Target, dihydroneopterin triphosphate pyrophosphatase from Corynebacterium: MTPEFILDLRKKIGHTELWLPGVTAIILKGDEVLLVKRSDNGEWTPVTGICDPREEPHVTAVREAKEETGLEVAVEKLLWVQAVGPVEYPNGDVTSYVDTAFVCRPTADTDPYPADDESTDVAWFHVKHLPPMQPRFSHLIQAAREGISGFGSQNS

Starting minibinder, 66 residues: SSKYPPDSQAYYEQMLAEGIELAARLKKAGNIDLTRYIYRLRNRARQTEGEERVAALQEIERLVDQ

A model of the two together, with the target as the first chain:
Amino acid sequence: MTPEFILDLRKKIGHTELWLPGVTAIILKGDEVLLVKRSDNGEWTPVTGICDPREEPHVTAVREAKEETGLEVAVEKLLWVQAVGPVEYPNGDVTSYVDTAFVCRPTADTDPYPADDESTDVAWFHVKHLPPMQPRFSHLIQAAREGISGFGSQNS
Amino acid sequence: SSKYPPDSQAYYEQMLAEGIELAARLKKAGNIDLTRYIYRLRNRARQTEGEERVAALQEIERLVDQ
Repeated sequence: MTPEFILDLRKKIGHTELWLPGVTAIILKGDEVLLVKRSDNGEWTPVTGICDPREEPHVTAVREAKEETGLEVAVEKLLWVQAVGPVEYPNGDVTSYVDTAFVCRPTADTDPYPADDESTDVAWFHVKHLPPMQPRFSHLIQAAREGISGFGSQNS
Repeated sequence: SSKYPPDSQAYYEQMLAEGIELAARLKKAGNIDLTRYIYRLRNRARQTEGEERVAALQEIERLVDQ
């Protein structure tokens, strides 16, 4: 669901490229990472989301994990910062992101599920047996596994 | 009621698919506790083998048959 503030911006600027703060939550439990299956394209990804206005990125990561999977998590560390996009949507909208990625861990022994309609499935995957995904996501998972933090796109 | 042997890949795939379909209906109906329970069983089945896997799948089958 598109946040209301973005809908309001689109009314004023049309399809002009937006720069938005995004987050990626790499949620680890042992050697497993939590992935969600997107409703719109069927791809597996980490939990991702857009910061609400004035929201700290680490707060966004916790909020999105709860909203999308029902899981309570804590942010362990800053993982990566990189530019993502441009993404052109079918309606002509163009958006790019500054993505802030975090390593997160569950704070309770609860079972994740597709808690909103943006995903059709949620599952734990062993970090060495990941499903097909965009290279930037598999890179983030590998960096988290190796205890490495950094910045910049891998497609330079 | 499945026609596949309980330790077969076909049984595994059938029960996971039917369990997730049931969980989607339960979520839509607002039964979040049972939705989470089915995802727990699916996760158990994915992470284990042998009798523990079969037990998780048979519990899914029992729920689906209700």

The site combines target loop residues G70 and T110 to D117 with strand residues E32 and T120 to F125. The binder meets it mainly through helix 2, with K27 contributing from helix 1. All structures and binding effects here are computed and await experimental testing.

## Variant 1: N43L and Q47T

With N43L and Q47T in helix 2, the modelled interface deteriorates sharply. In the parent sequence, N43 grazes target W124 and Q47 hydrogen-bonds to target E32. Both polar amides are removed and no reliable pose emerges, but their effects cannot be separated.

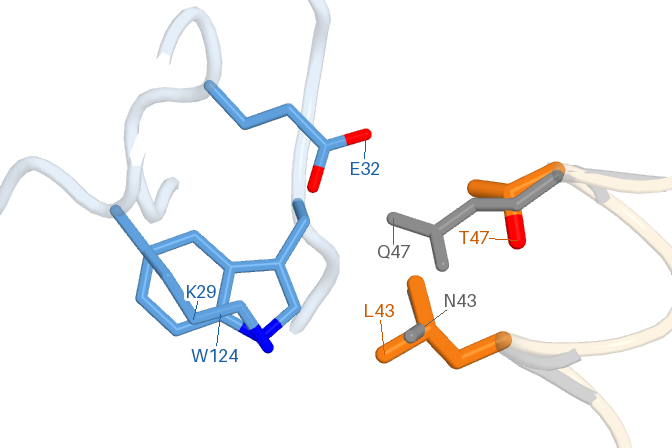
N43L and Q47T overlaid on the parent pose near target K29, E32 and W124, with old side chains gray, new ones orange and target residues blue. Here and below, any dashes link polar atoms that lie close in one sampled model; the discussion ignores those that don't recur across predictions.

## Variant 2: T35M

T35M, in helix 2, comes out behind in the prediction. Methionine packs against target Y113 as threonine does, but binder K27 and I32 lose that contact, and R36 loses its bond to target G70. Despite new hydrogen bonds elsewhere, the longer side chain may crowd its neighbours.

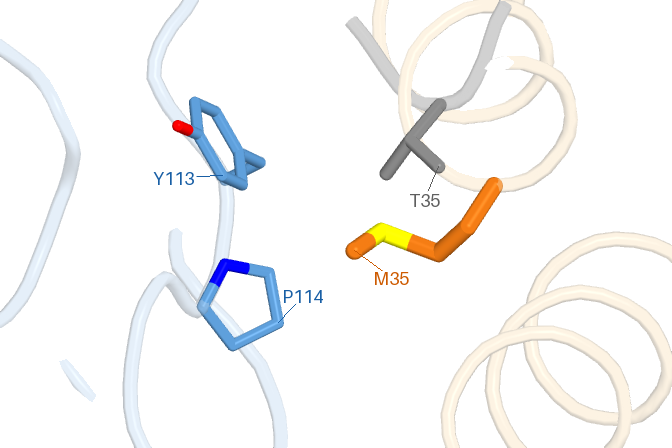
T35M beside target Y113 and P114.

## Variant 3: R36N

The helix 2 replacement R36N falls far behind in the prediction, leaving no dependable pose. The parent's arginine hydrogen-bonds to the backbone of target G70 and D111 and packs against D111 and Y113. Asparagine is probably too short to span these contacts.

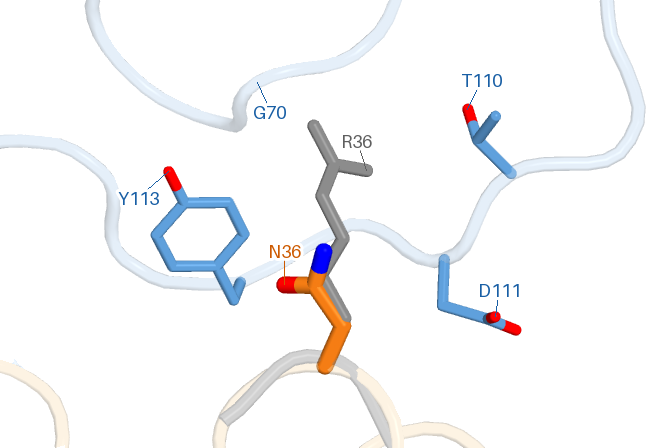
R36N overlaid on the parent pose near target G70, T110, D111 and Y113.

## Variant 4: K27I and R40I

Combining K27I in helix 1 with R40I in helix 2 makes the modelled interface deteriorate severely. K27 normally lies against target Y113 and bonds to the P114 and D116 backbone, while R40 salt-bridges to target D111. Isoleucine side chains can make none of these polar links, which may explain why no convincing pose forms.

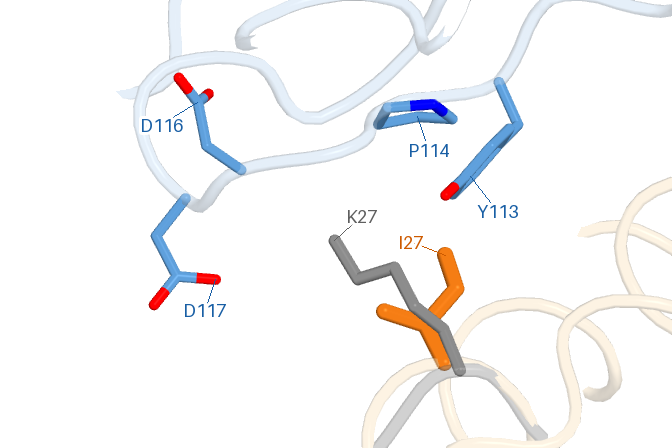
K27I overlaid on the parent pose near target Y113, P114, D116 and D117.

## Variant 5: Y39N

Y39N, in helix 2, comes out far behind in the prediction. Asparagine keeps contact with target Y113 and adds backbone hydrogen bonds to P112 and V122, but gives up the tyrosine's packing on P114. Binder R42 and R46 also lose their bonds to the target backbone. The new polar contacts apparently cannot substitute for the ring.

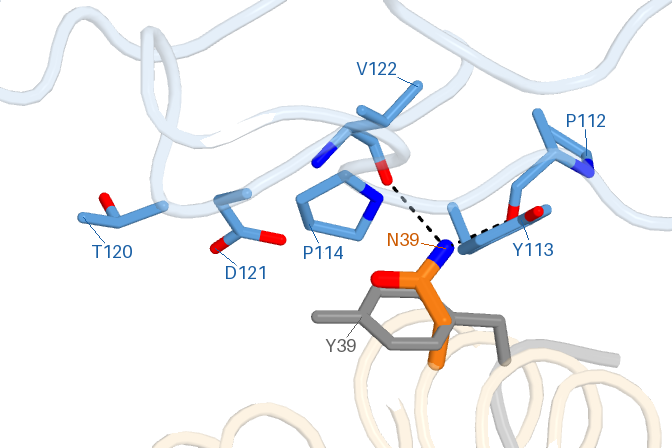
Y39N among target P112, Y113, P114, T120, D121 and V122.

## Variant 6: R42K

With R42K in helix 2, the modelled interface improves. Lysine keeps the salt bridge to target D121, though here without arginine's bond to the V122 backbone. Binder K27 gains a salt bridge to target D117, and R46 trades its W124 bond for packing on A123, so the benefit may be indirect. This becomes the parent sequence.

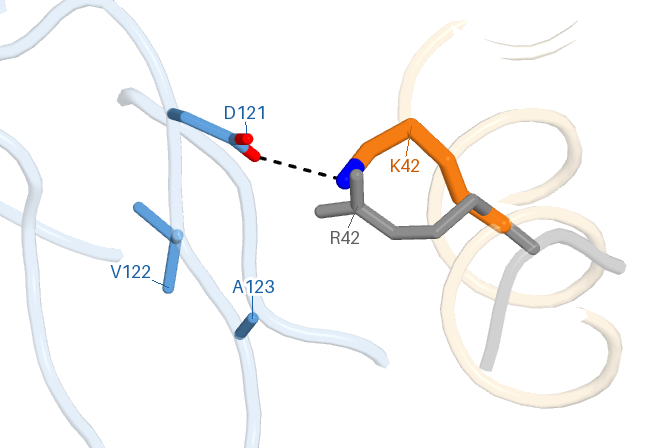
R42K beside target D121, V122 and A123.

## Variant 7: Y39W

The prediction puts Y39W behind the parent sequence. Tryptophan retains the packing on target Y113 and P114 and also reaches D121. However, binder K27 loses its links to target D116 and D117, and N43 leaves W124, suggesting that the larger ring shifts the fit.

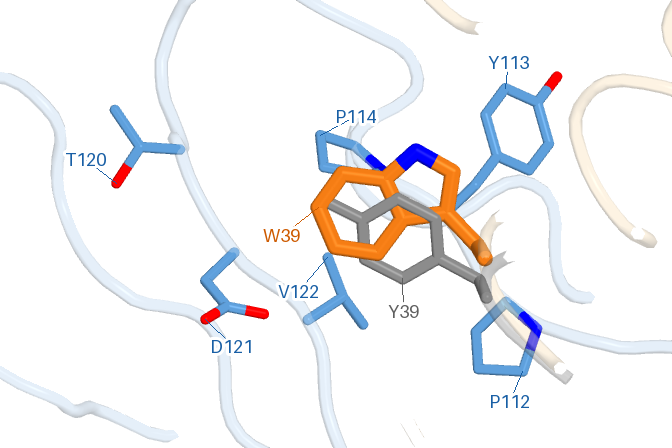
Y39W among target P112, Y113, P114, T120, D121 and V122.

## Variant 8: Y39I and N43K

The modelled interface deteriorates greatly under Y39I and N43K, with no trustworthy pose. The pair removes the ring lying against target Y113 and P114 and puts a charge where asparagine rests on target W124. Either could be responsible.

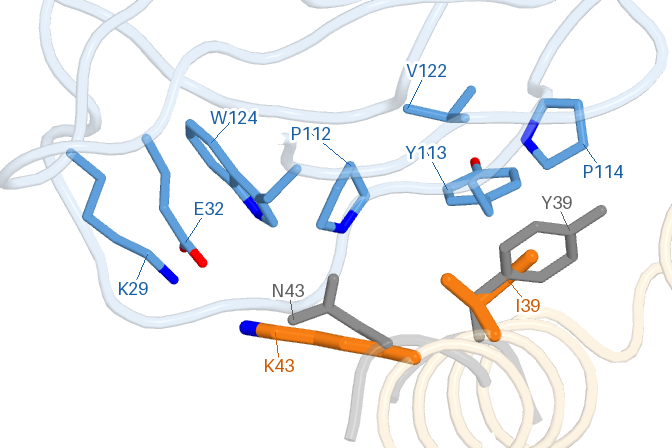
Y39I and N43K near target K29, E32, P112, Y113, P114, V122 and W124.

## Variant 9: D33P and N43S

D33P and N43S, both in helix 2, come out ahead in the prediction. Position 33 has no lasting target contact before or after, and serine only brushes target W124, where asparagine packed. Binder R46 takes over from Q47 in bonding to the W124 backbone. These contacts do not explain the gain. Both replacements enter the parent sequence.

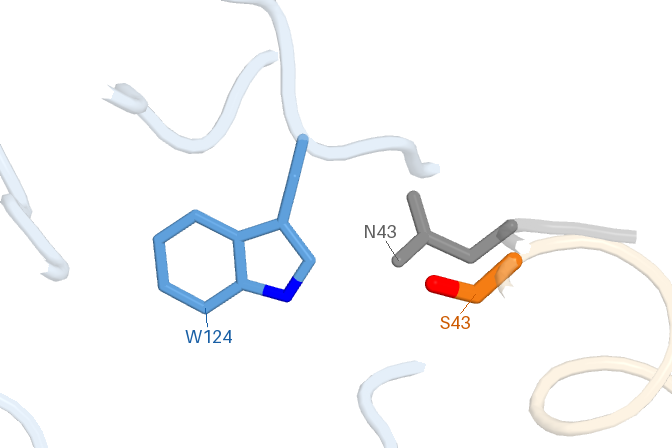
N43S beside target W124.

## Variant 10: K42M

K42M leaves the modelled interface about level. Methionine makes no persistent target contact, giving up the D121 salt bridge and a V122 backbone bond that lysine makes in this parent. Binder R46 and I20 both engage target D121 instead, which may compensate. The parent sequence keeps K42.

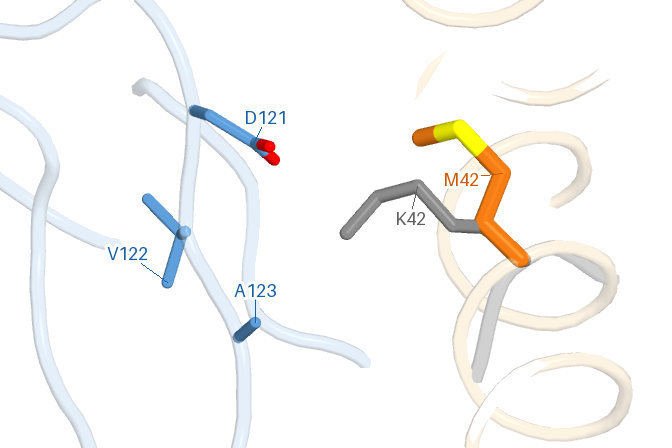
K42M near target D121, V122 and A123.

## Variant 11: L16M and S43Q

The modelled interface improves with L16M in helix 1 and S43Q in helix 2. Unlike serine, glutamine both packs against target W124 and hydrogen-bonds to its backbone, while binder Y39 gains contact with target D121. Position 16 has no stable target contact either way, so glutamine is the likelier contributor, although it is not tested alone. Both are carried forward.

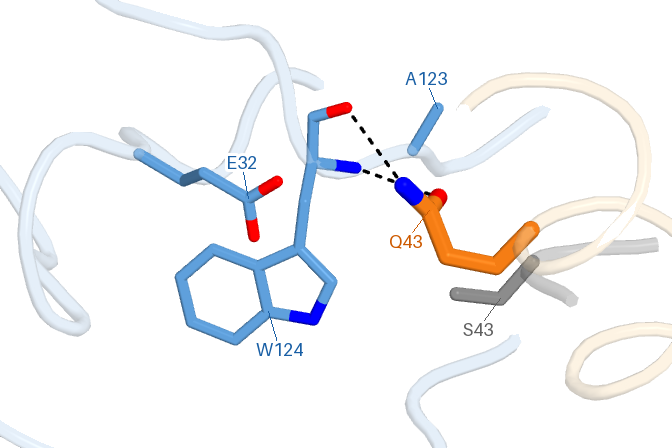
S43Q beside target E32, A123 and W124.

## Variant 12: K42R and Q43N

Restoring two starting residues, K42R and Q43N, comes out behind in the prediction. Arginine keeps the salt bridge to target D121, and asparagine keeps both kinds of contact with W124. Binder K27 loses its packing on target A115, while R46 and Q47 gain polar links, so the contacts offer no clear explanation.

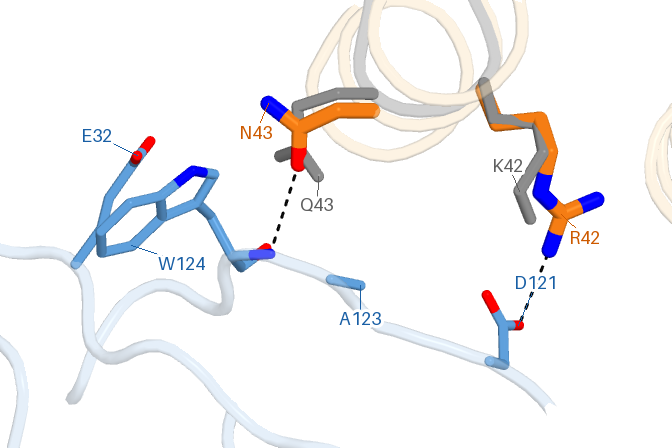
K42R and Q43N near target E32, D121, A123 and W124.

## Variant 13: R36Q and R40G

With R36Q and R40G, the modelled interface deteriorates. Glutamine preserves arginine's Y113 packing and D111 backbone bond on the target, but misses G70. Glycine forfeits the salt bridge to target D111 and hardly touches it. Removing two positive charges beside an acidic loop is a plausible cause.

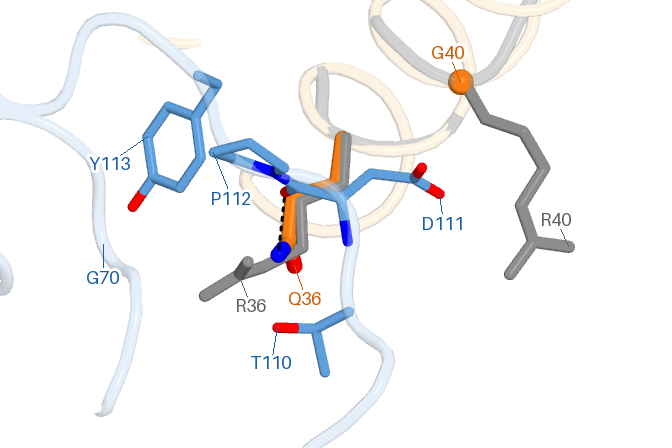
R36Q and R40G near target G70, T110, D111, P112 and Y113.

## Variant 14: R36Y and K42L

R36Y with K42L lands far behind in the prediction and yields no reliable pose. The replacements remove the arginine that bonds to the backbone of target G70 and D111, and the lysine paired with D121. Since K42M is tolerated and R36N is not, position 36 is the stronger suspect.

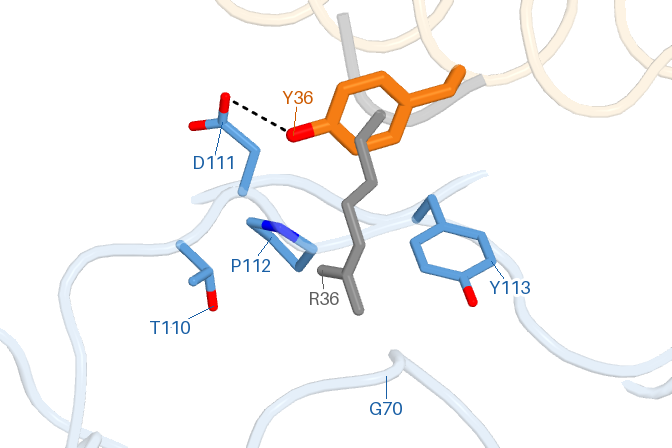
R36Y near target G70, T110, D111, P112 and Y113.

## Variant 15: Q43V

Q43V alone makes the modelled interface deteriorate sharply, and the pose becomes uncertain. Valine is short and branched, with no polar group to reproduce glutamine's bond to the target W124 backbone. Serine holds a pose without that bond, so shape or hydrophobicity probably matters too.

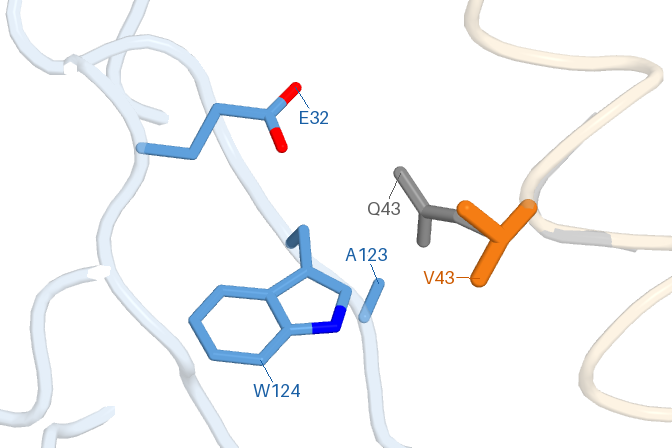
Q43V near target E32, A123 and W124.

## Variant 16: Q43W

Q43W comes out far behind in the prediction, again without a credible pose. A rigid indole may be too bulky for the space where glutamine's slim amide fits against target W124.

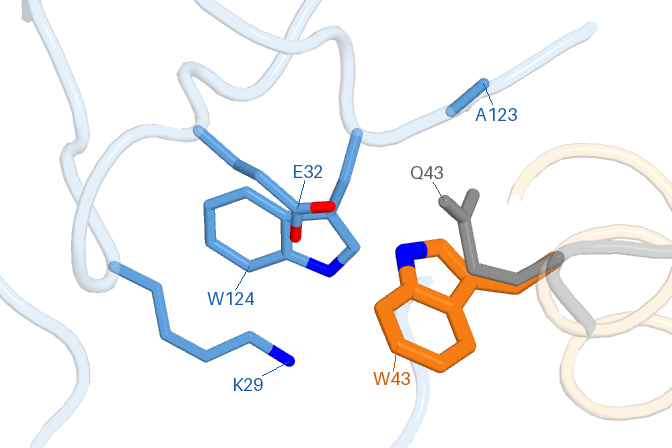
Q43W overlaid on the parent pose near target K29, E32, A123 and W124.

## Variant 17: I20Y and I32T

Under I20Y in helix 1 and I32T in helix 2, the modelled interface deteriorates greatly. Tyrosine packs on target T120 instead of D121, while threonine still meets target Y113, with less hydrophobic surface. Binder R46 replaces K42 as the partner of target D121, but that swap is tolerated in K42M. Poorer packing at either changed position seems more likely.

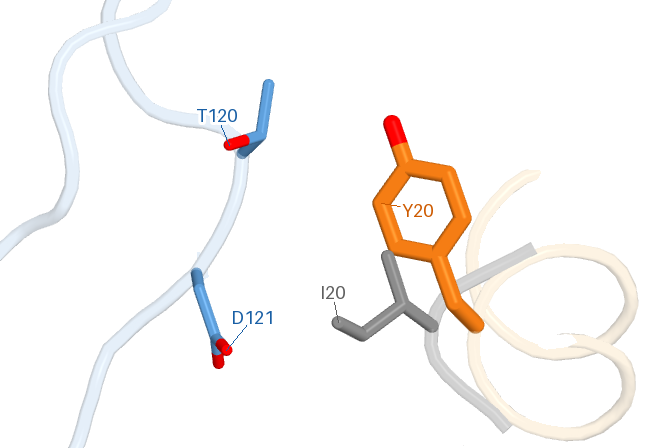
I20Y beside target T120 and D121.

## What the target wants

The best design is variant 11, which carries L16M, D33P, R42K and N43Q and comes out far ahead of the start in the prediction.

Final sequence: SSKYPPDSQAYYEQMMAEGIELAARLKKAGNIPLTRYIYRLKQRARQTEGEERVAALQEIERLVDQ

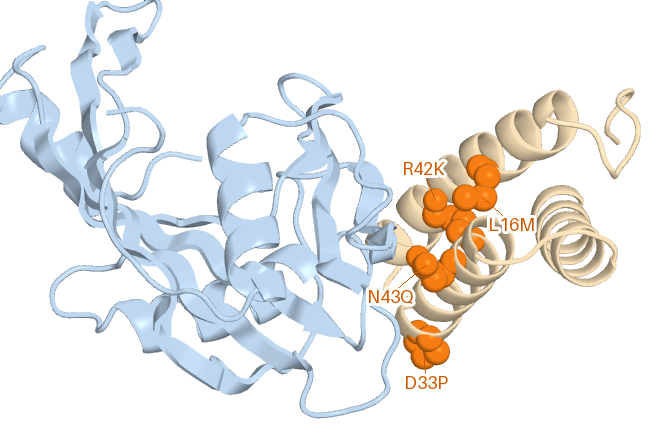
The final complex, with the target pale blue, the binder pale orange and side chains that differ from the start as orange spheres.

The predictions favor close packing around target Y113 by binder K27, I32, T35, R36 and Y39. Position 35 does better with compact threonine than with methionine, and position 39 prefers tyrosine to smaller or larger replacements.

Long, positive side chains suit the acidic target loop. Binder R36 reaches the backbone of target G70 and D111, R40 pairs with D111, and K27 engages P114 to D117. Of these three, only R36 is tested alone.

Along the target strand, the predictions favor a neutral polar residue at binder position 43, with glutamine meeting W124 in the best design. At position 42, lysine does better than arginine, although methionine is tolerated. Binder I20 rests on target D121, and R46 on A123 and F125. The changes to avoid are hydrophobic or bulky residues at 43, loss of the arginine at 36 or the tyrosine at 39, and replacing the isoleucines at 20 and 32 together.